Side-chain substitutions in a minibinder against cofilin

The target was cofilin, an actin-binding protein, with this sequence: MSRSGVGLASDCVTTFEELKLRKSSRFIIYKLNDHRTEIIVEKSSPETDYEKFLEELPENDCRWAVYDFGYKLSEGEGDRNKIVFISWAPDNAPIRSKMTYASSKDALRRAFNGIGAEIQGTDYAEVSYEALLDKVTRK

The starting design was a helical minibinder of 68 residues: DSYEDFFRRNFPNEDAFADFLEEVLDEEDDLTELVRDFTEYMLENYRGRRPFRRRLRRIRREAIRRLQ

This is the structural model for those sequences.
């Protein structure tokens, strides 16, 4: 168990709980504040179009995200949802940003109960709809 | 894990990573705790070659010293 000096803004967990329990949003974007002292909620959105979620992940900087991912396993089965924790560290992000996000992840991740899958992406293909589908269906 | 992935994705070898950590320690006072934590994690969880592990221990000692 690693300890980070980074804190969590008061709404990080409450926004996650609203997604988990009330289904009021489909995804949440988290980031470090400018001083790298605190993780904050950048955006919470009910948007169901997965491609519009990907537009929220910047090409040149890191983020974390939580996505309430809906899917079907096969014909005849009902809809399923799993909450996916996403670590976004694109190749074009500043190296010190990638370092800081890598070290701060546990502070955020350990605050969340009910994460059904985790994925790290360095490009949009690694966090595509198909990539998340593969992760949540486990082979 | 995120620490090892950061190393593997961004550096061609262990010496390049150690060089980077030394640079951050020298240049970024506000990242000294981060350098301590990164080296501590890598020493506990990453099985590196003996010279690399010695460099990490030295870097970690210097980070700890600066935080006192």
């Amino acid at each position: 168990m690693s300890r980070s000096g980074v804190g969590l803004a008061s709404d990080c967990v409450t926004t996650f709980e609203e997604l988990k329990l009330r289904k009021s949003s489909r995804f949440i974007i988290y980031k470090l504040n400018d001083h790298r002292t605190e993780i904050i909620v950048e955006k919470s959105s009910p948007e169901t179009d997965y491609e519009k979620f990907l537009e929220e992940l910047p090409e040149n900087d890191c983020r974390w995200a939580v996505y309430d991912f809906g899917y079907k396993l096969s014909e005849g089965e009902g809809d399923r949802n799993k909450i996916v924790f996403i670590s976004w560290a694109p190749d074009n992000a500043p190296i010190r940003s990638k370092m800081t996000y890598a070290s701060s992840k546990d502070a955020l991740r350990r605050a969340f109960n009910g994460i059904g899958a985790e994925i790290q992406g360095t490009d949009y293909a690694e966090v595509s709809y198909e990539a998340l589908l593969d992760k949540v269906t486990r082979k | 894990d995120s620490y090892e992935d950061f190393f593997r994705r961004n550096f061609p070898n262990e010496d390049a990573f150690a060089d980077f950590l030394e640079e951050v320690l020298d240049e970024e006072d506000d990242l000294t705790e981060l350098v301590r934590d990164f080296t501590e994690y890598m020493l506990e969880n990453y099985r590196g070659r003996r010279p690399f592990r010695r460099r990490l221990r030295r870097i970690r000692r210097e980070a700890i010293r600066r935080l006192q």

All structures, and every gain, loss or tie described here, were computed rather than measured.

The binder sat mainly against a helical stretch of cofilin running from I95 to K105. Binder residues F6, F11, F20, L34 and F38 gathered around the hydrophobic side chains of target I95 and M99, while binder E27 and E28 formed salt bridges with target R96. From the binder's first helix, S2 and Y3 hydrogen-bonded to the backbone of target A102 and S103, respectively, R9 to target T122, and N10 to target K98. Each candidate was made from the best design so far, called the parent, and compared with it.

(1) Relative to the parent, V24→I made the predicted interaction neither stronger nor weaker. The valine, in the second helix, only grazed target R96, whereas the larger isoleucine packed against it. The added contact brought no evident advantage, and the starting design remained the parent.

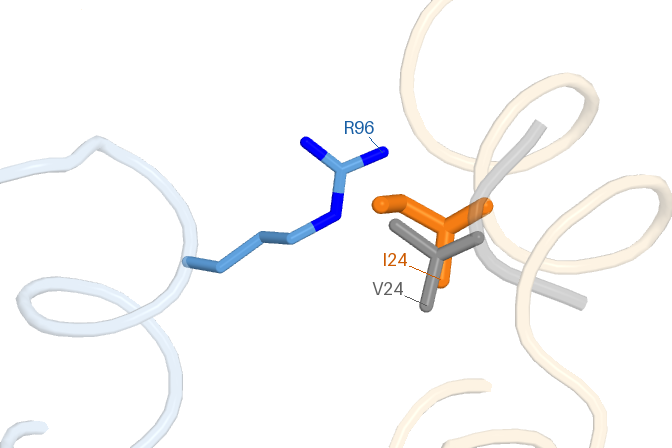
V24→I beside target R96, with the old side chain in gray, the new one in orange and the target in blue. Dashes in these pictures mark polar contacts in a single prediction; the text counts only contacts that most of the models share.

(2) Benchmarked against the parent, the F38→K candidate ranked lower for predicted binding. The phenylalanine, in the third helix, had rested on target M99 and S103. The candidate could not be placed reliably, so its contacts were unknown, but a charged, flexible lysine was probably a poor partner for the methionine. F38 stayed.

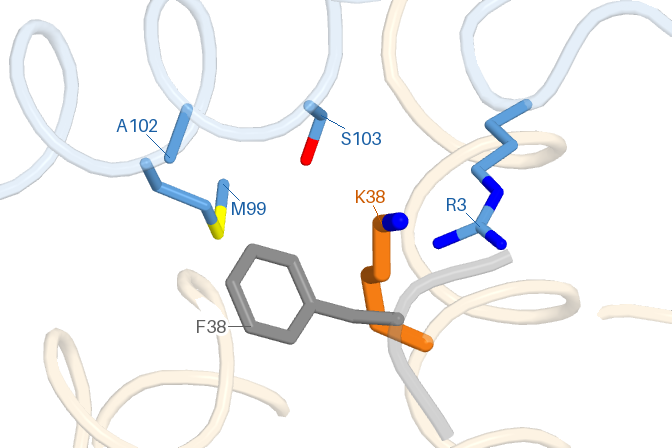
F38→K with target R3, M99, A102 and S103.

(3) As far as predicted binding went, L34→V with D37→E was highly beneficial. Both lay in the third helix. The leucine had contacted target M99 and T100, and the smaller valine kept only M99. The aspartate had brushed target R3 and S4, while the longer glutamate settled against S4, as did binder E33. The helix may have fitted more closely, although this candidate could not separate the two substitutions. It became the parent.

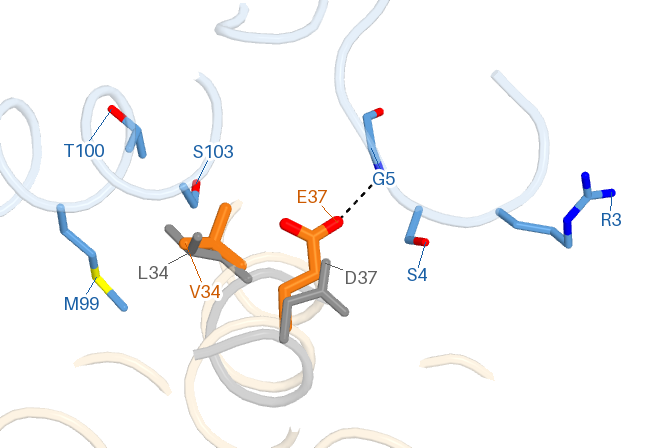
L34→V and D37→E among target R3, S4, M99 and T100.

(4) Versus the new parent, F38→Y was predicted to bind better. Tyrosine preserved the ring's packing against target M99 and S103 and added a hydrogen bond to the M99 backbone. That bond, made possible by the hydroxyl group, plausibly outweighed the loss of contact between binder R9 and target T122, and between binder E33 and target S4. Y38 was carried forward with V34 and E37.

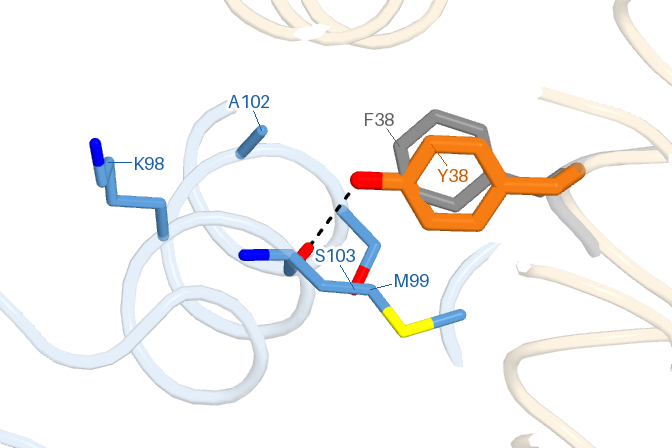
F38→Y beside target K98, M99, A102 and S103.

(5) When E27→Q was introduced, the prediction was much looser binding. Glutamine resembles glutamate in size but has no charge, and this second-helix position went from a salt bridge with target R96 to a glancing contact. Binder Y38 also lost its hydrogen bond to target M99 and its packing against target S103, suggesting that the charge pair helped seat the wider interface. E27 was retained.

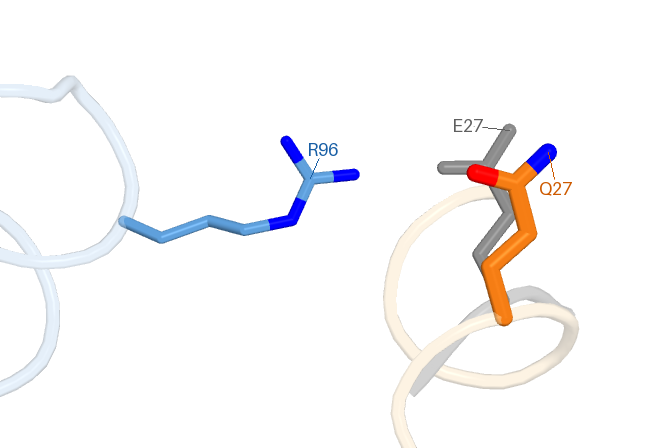
E27→Q next to target R96.

(6) Following L31→M and R36→I, the binder was expected to hold cofilin far less tightly. Loop residue L31 had lain against cofilin's R36 and R96, and methionine shifted to R96 and M99. The binder's own R36, in the third helix, had skimmed target R3, while isoleucine found no stable partner. Binder V24 lost its packing against target M99, and binder Y38 its hydrogen bond. Either substitution could have been responsible, and neither was kept.

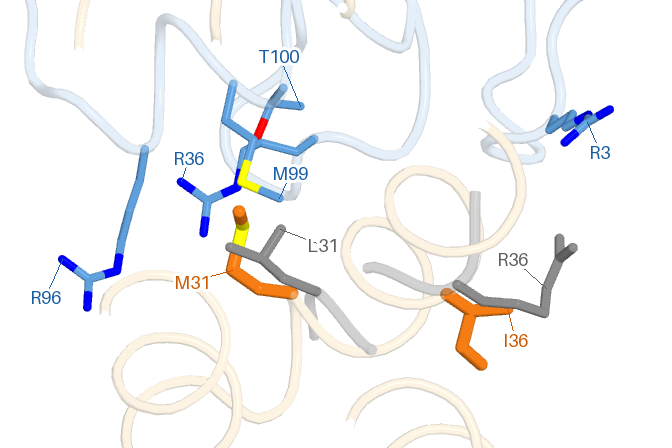
Binder substitutions L31→M and R36→I with target R3, R36, R96 and M99.

(7) Relative to the parent, E37→D left the modelled interaction about as strong. The restored aspartate traded packing against target S4 for a hydrogen bond to its backbone and contact with target R3. Either acid thus seemed to serve, hinting that L34→V had supplied much of the gain in candidate 3, although Y38 had arrived since. The parent kept E37.

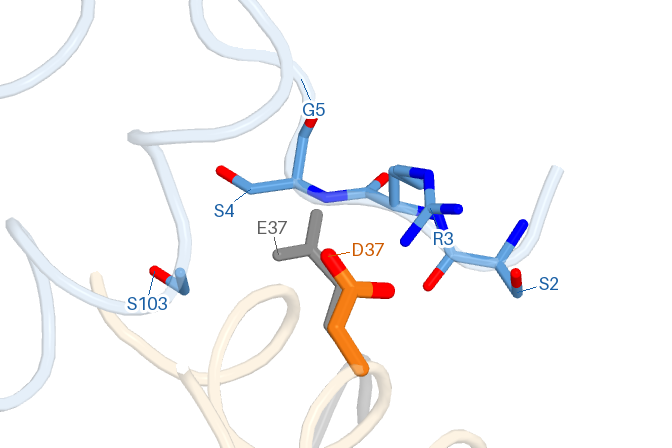
E37→D near target R3, S4 and G5.

(8) Benchmarked against the parent, the E28→D candidate ranked about equally for predicted binding. The shorter acid, in the loop after the second helix, stopped packing against target R96 but held the salt bridge, and binder F20 and V24 gained contact with that arginine. Those contacts and the preserved charge may have compensated for the lost length. The parent was unchanged.

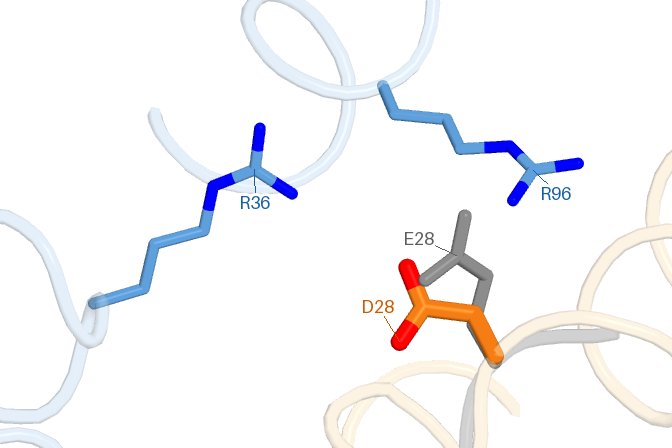
E28→D with target R36 and R96.

(9) As far as computed binding went, E33→A was neutral. This third-helix glutamate had no persistent contact with cofilin in the parent, and neither did the alanine. Trimming the side chain apparently removed nothing the interface relied on, and the substitution was not adopted.

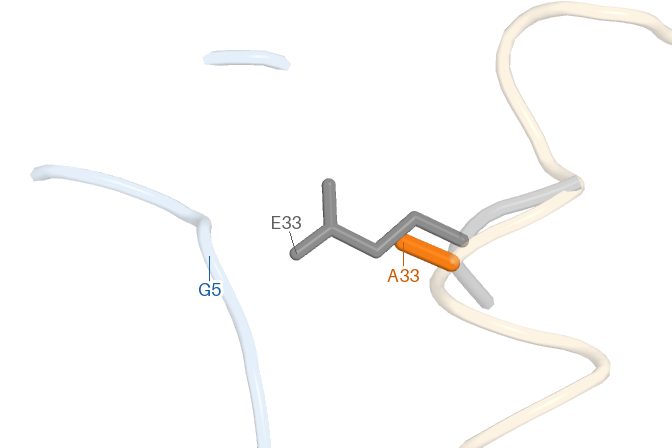
E33→A shown with target G5.

(10) Versus the parent, Y38→G was predicted to bind far worse. Glycine has no side chain, so the packing against target M99 and S103 vanished along with the hydrogen bond. It may also have loosened the third helix, since glycine favors helices poorly. A salt bridge gained between binder R9 and target E126 did not make up the difference, and Y38 stayed.

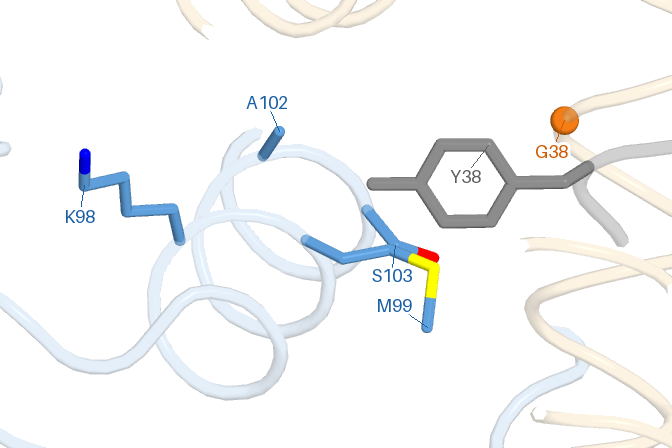
Y38→G with target K98, M99, A102 and S103.

(11) Introducing F11→R together with E28→L gave much looser predicted binding. Both were loop residues: F11 had covered target I95, and E28 had leaned on target R96 and paired with its charge. No dependable arrangement of the complex emerged. Placing a charge beside the isoleucine and removing one beside the arginine were both plausible causes, and the pair was discarded.

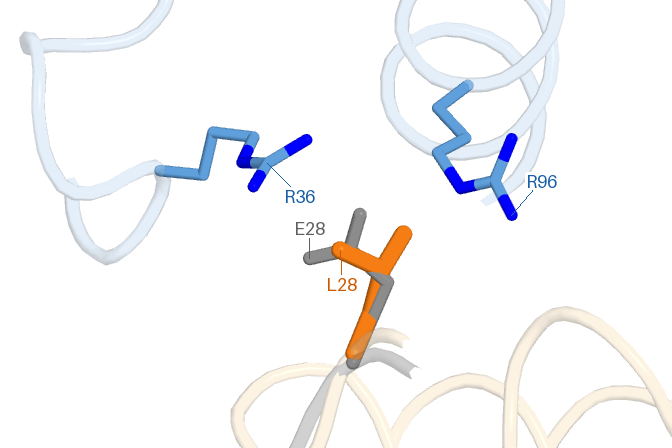
E28→L near target R36 and R96, with the candidate laid onto the parent's pose.

(12) Following E37→R, the binder was expected to bind less tightly. Where glutamate had packed against target S4, arginine made only fleeting contact with target S4, G5 and S103. Since both acids were tolerated here, a long, positive side chain may have been ill suited to the loop carrying target R3. E37 remained.

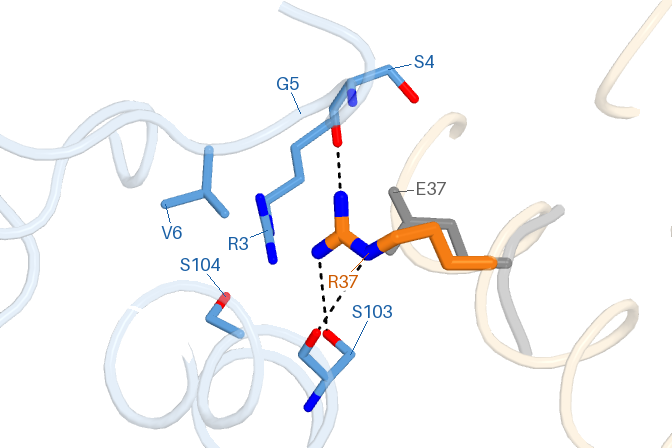
E37→R among target R3, S4, G5 and S103.

(13) Relative to the parent, E28→D with E37→D made the computed interaction neither stronger nor weaker. D28 gave up packing but formed salt bridges with target R36 and R96, while D37 again lay against target R3 and hydrogen-bonded to the backbone of target S4. Substitutions that had been neutral separately were also neutral together, and the parent stood.

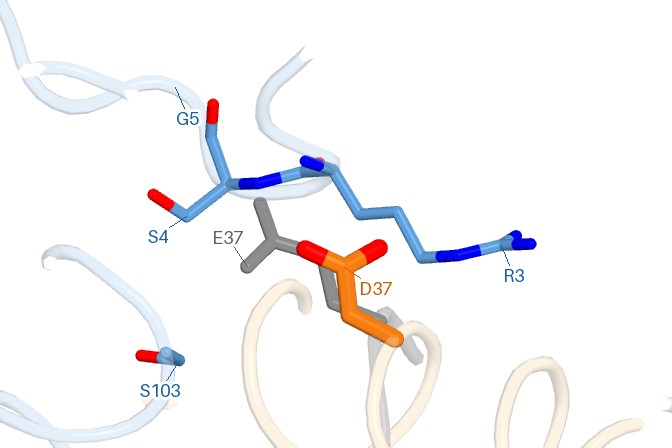
E37→D, one of the paired substitutions, beside target R3, S4, G5 and S103.

(14) Benchmarked against the parent, the Y38→L candidate ranked far lower for predicted binding. Leucine still touched target M99, but it lost the packing against target S103 and had no hydroxyl to offer the target backbone. Hydrophobic character alone therefore seemed insufficient at a position where the aromatic residues had fared best. The tyrosine was kept.

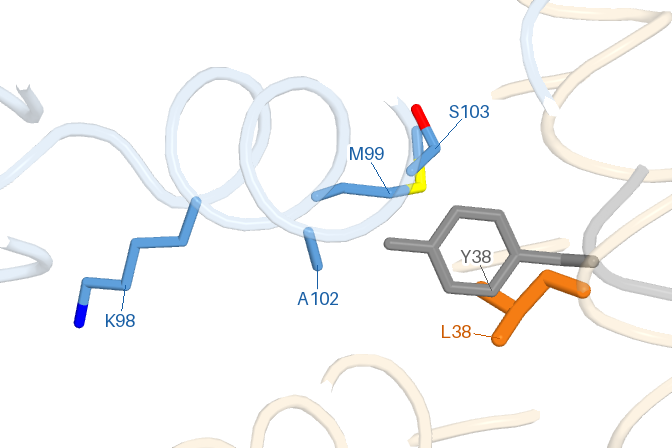
Y38→L next to target K98, M99, A102 and S103.

(15) As far as predicted binding went, L21→N was severely detrimental. The leucine, in the second helix, had scarcely reached target M99, and the candidate could not be positioned with confidence, so the contacts did not explain the loss. One possibility was that L21 supported the binder's own hydrophobic core, which a polar asparagine would disturb. The substitution was dropped.

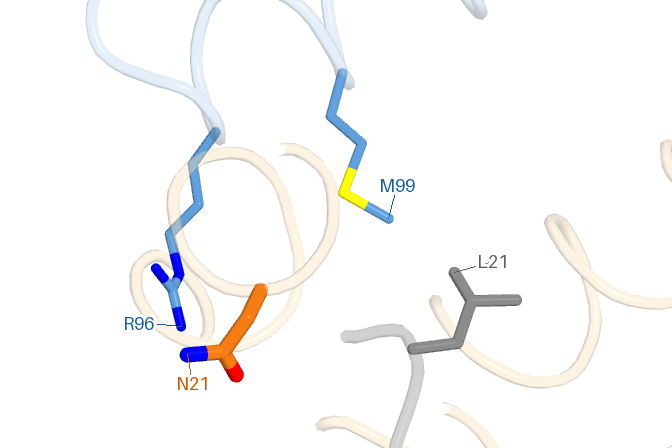
L21→N with target R96 and M99, the candidate superimposed on the parent's pose.

(16) Versus the parent, the candidate carrying R8→Y and E37→D was modelled as binding far worse. Position 8, in the first helix, made no lasting target contact with either side chain. D37 now only skirted target R3, S4 and G5, and binder Y38 lost its hydrogen bond and its packing against target S103. Because E37→D alone had been neutral, suspicion fell on R8→Y or the combination, presumably acting indirectly. Neither was carried forward.

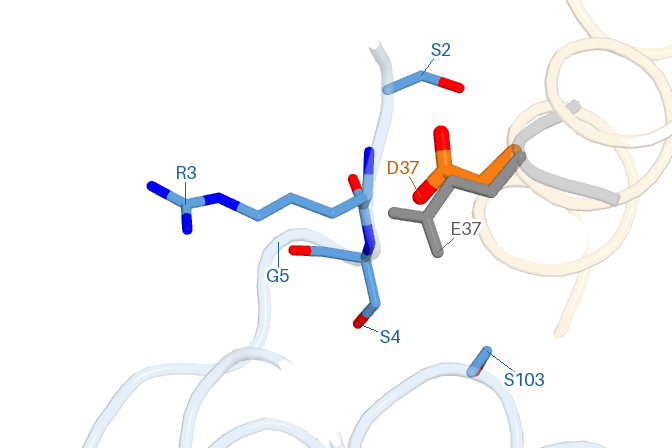
E37→D in the doubly substituted candidate, with target R3, S4 and G5.

(17) When F6→W and E27→D were introduced, much looser binding was predicted. F6, in the first helix, had nestled among target I95, K98 and M99, and E27 had paired with target R96. The candidate yielded no trustworthy pose. Tryptophan may have been too bulky or aspartate too short, but their effects could not be separated, and both were rejected.

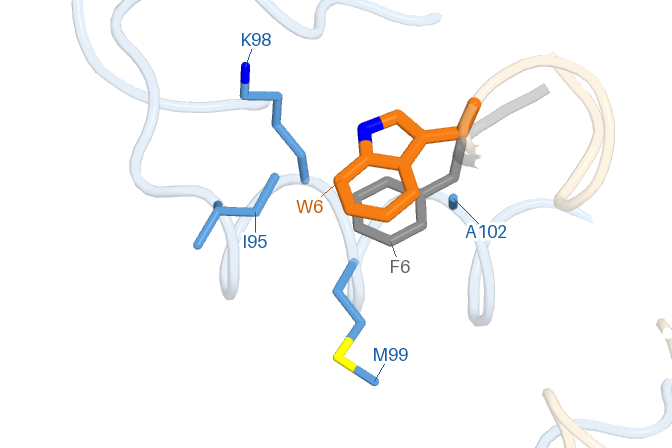
F6→W among target I95, K98, M99 and A102, with the candidate overlaid on the parent's pose.

(18) Following L21→I and E40→G, the binder was expected to bind far less tightly. Direct contacts hardly changed: position 21 still only grazed target M99, and position 40, in the third helix, still lacked a stable partner. Yet binder Y38 lost its hydrogen bond and its packing against target S103. Isoleucine and glycine both favor helices less than the residues they replaced, so either might have altered the scaffold. The parent was retained.

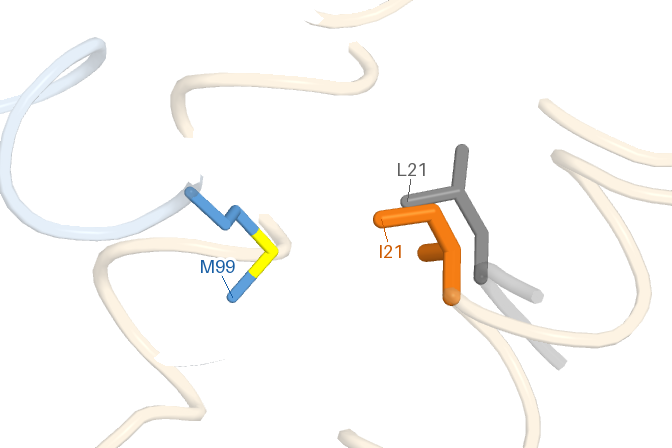
L21→I beside target M99.

(19) Relative to the parent, R9→Q left the predicted interaction essentially unchanged in strength. The arginine, in the first helix, had made marginal contact with target Q120 and T122, and glutamine formed a hydrogen bond to Q120. Such a bond may gain little if water can satisfy the same groups. The substitution was not taken up.

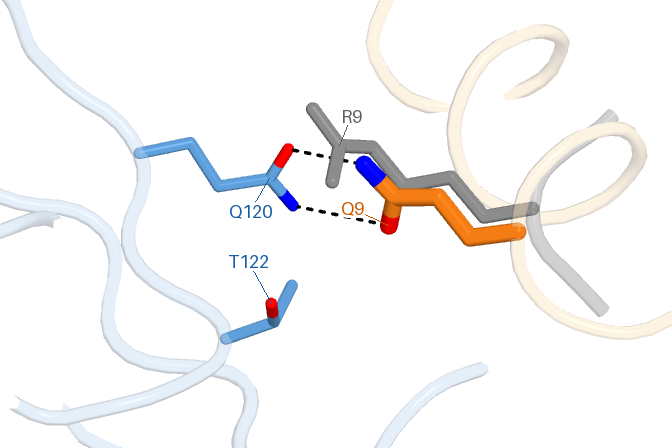
R9→Q with target Q120 and T122.

The best design overall was candidate 4, which carried L34→V, D37→E and F38→Y. It ranked far above the starting design for predicted binding, and its interface was modelled with confidence.

Its sequence was: DSYEDFFRRNFPNEDAFADFLEEVLDEEDDLTEVVREYTEYMLENYRGRRPFRRRLRRIRREAIRRLQ

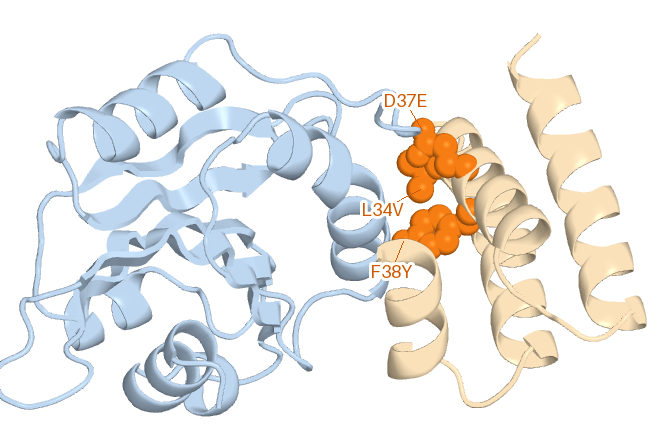
The final complex, with cofilin in pale blue, the binder in pale orange and the side chains changed by L34→V, D37→E and F38→Y as orange spheres.

Taken together, the predictions favored a binder that covered cofilin's I95 and M99 with hydrophobic side chains, here F6, F11, F20, V24, V34 and Y38, flanked by hydrogen bonds from binder Y3 and N10. At binder position 38 they preferred tyrosine, whose ring spanned target M99 and S103 while its hydroxyl could reach the backbone. Phenylalanine did less well, and lysine, leucine and glycine did poorly. Opposite target R96 they favored a negative charge at binder position 27 and accepted either acid at 28. Valine at 34 did well alongside either acid at 37, which faced the target loop containing R3 and S4.

The predictions argued against neutralizing binder E27, putting arginine at 37, or replacing L21 with a polar residue such as asparagine. Paired substitutions involving binder F6, F11 or L31 also fared badly, though the individual causes remained unresolved. Finally, scant contact with cofilin did not make a binder position safe to change: R9 and E33 tolerated the substitutions tried, whereas position 21 was best left as leucine.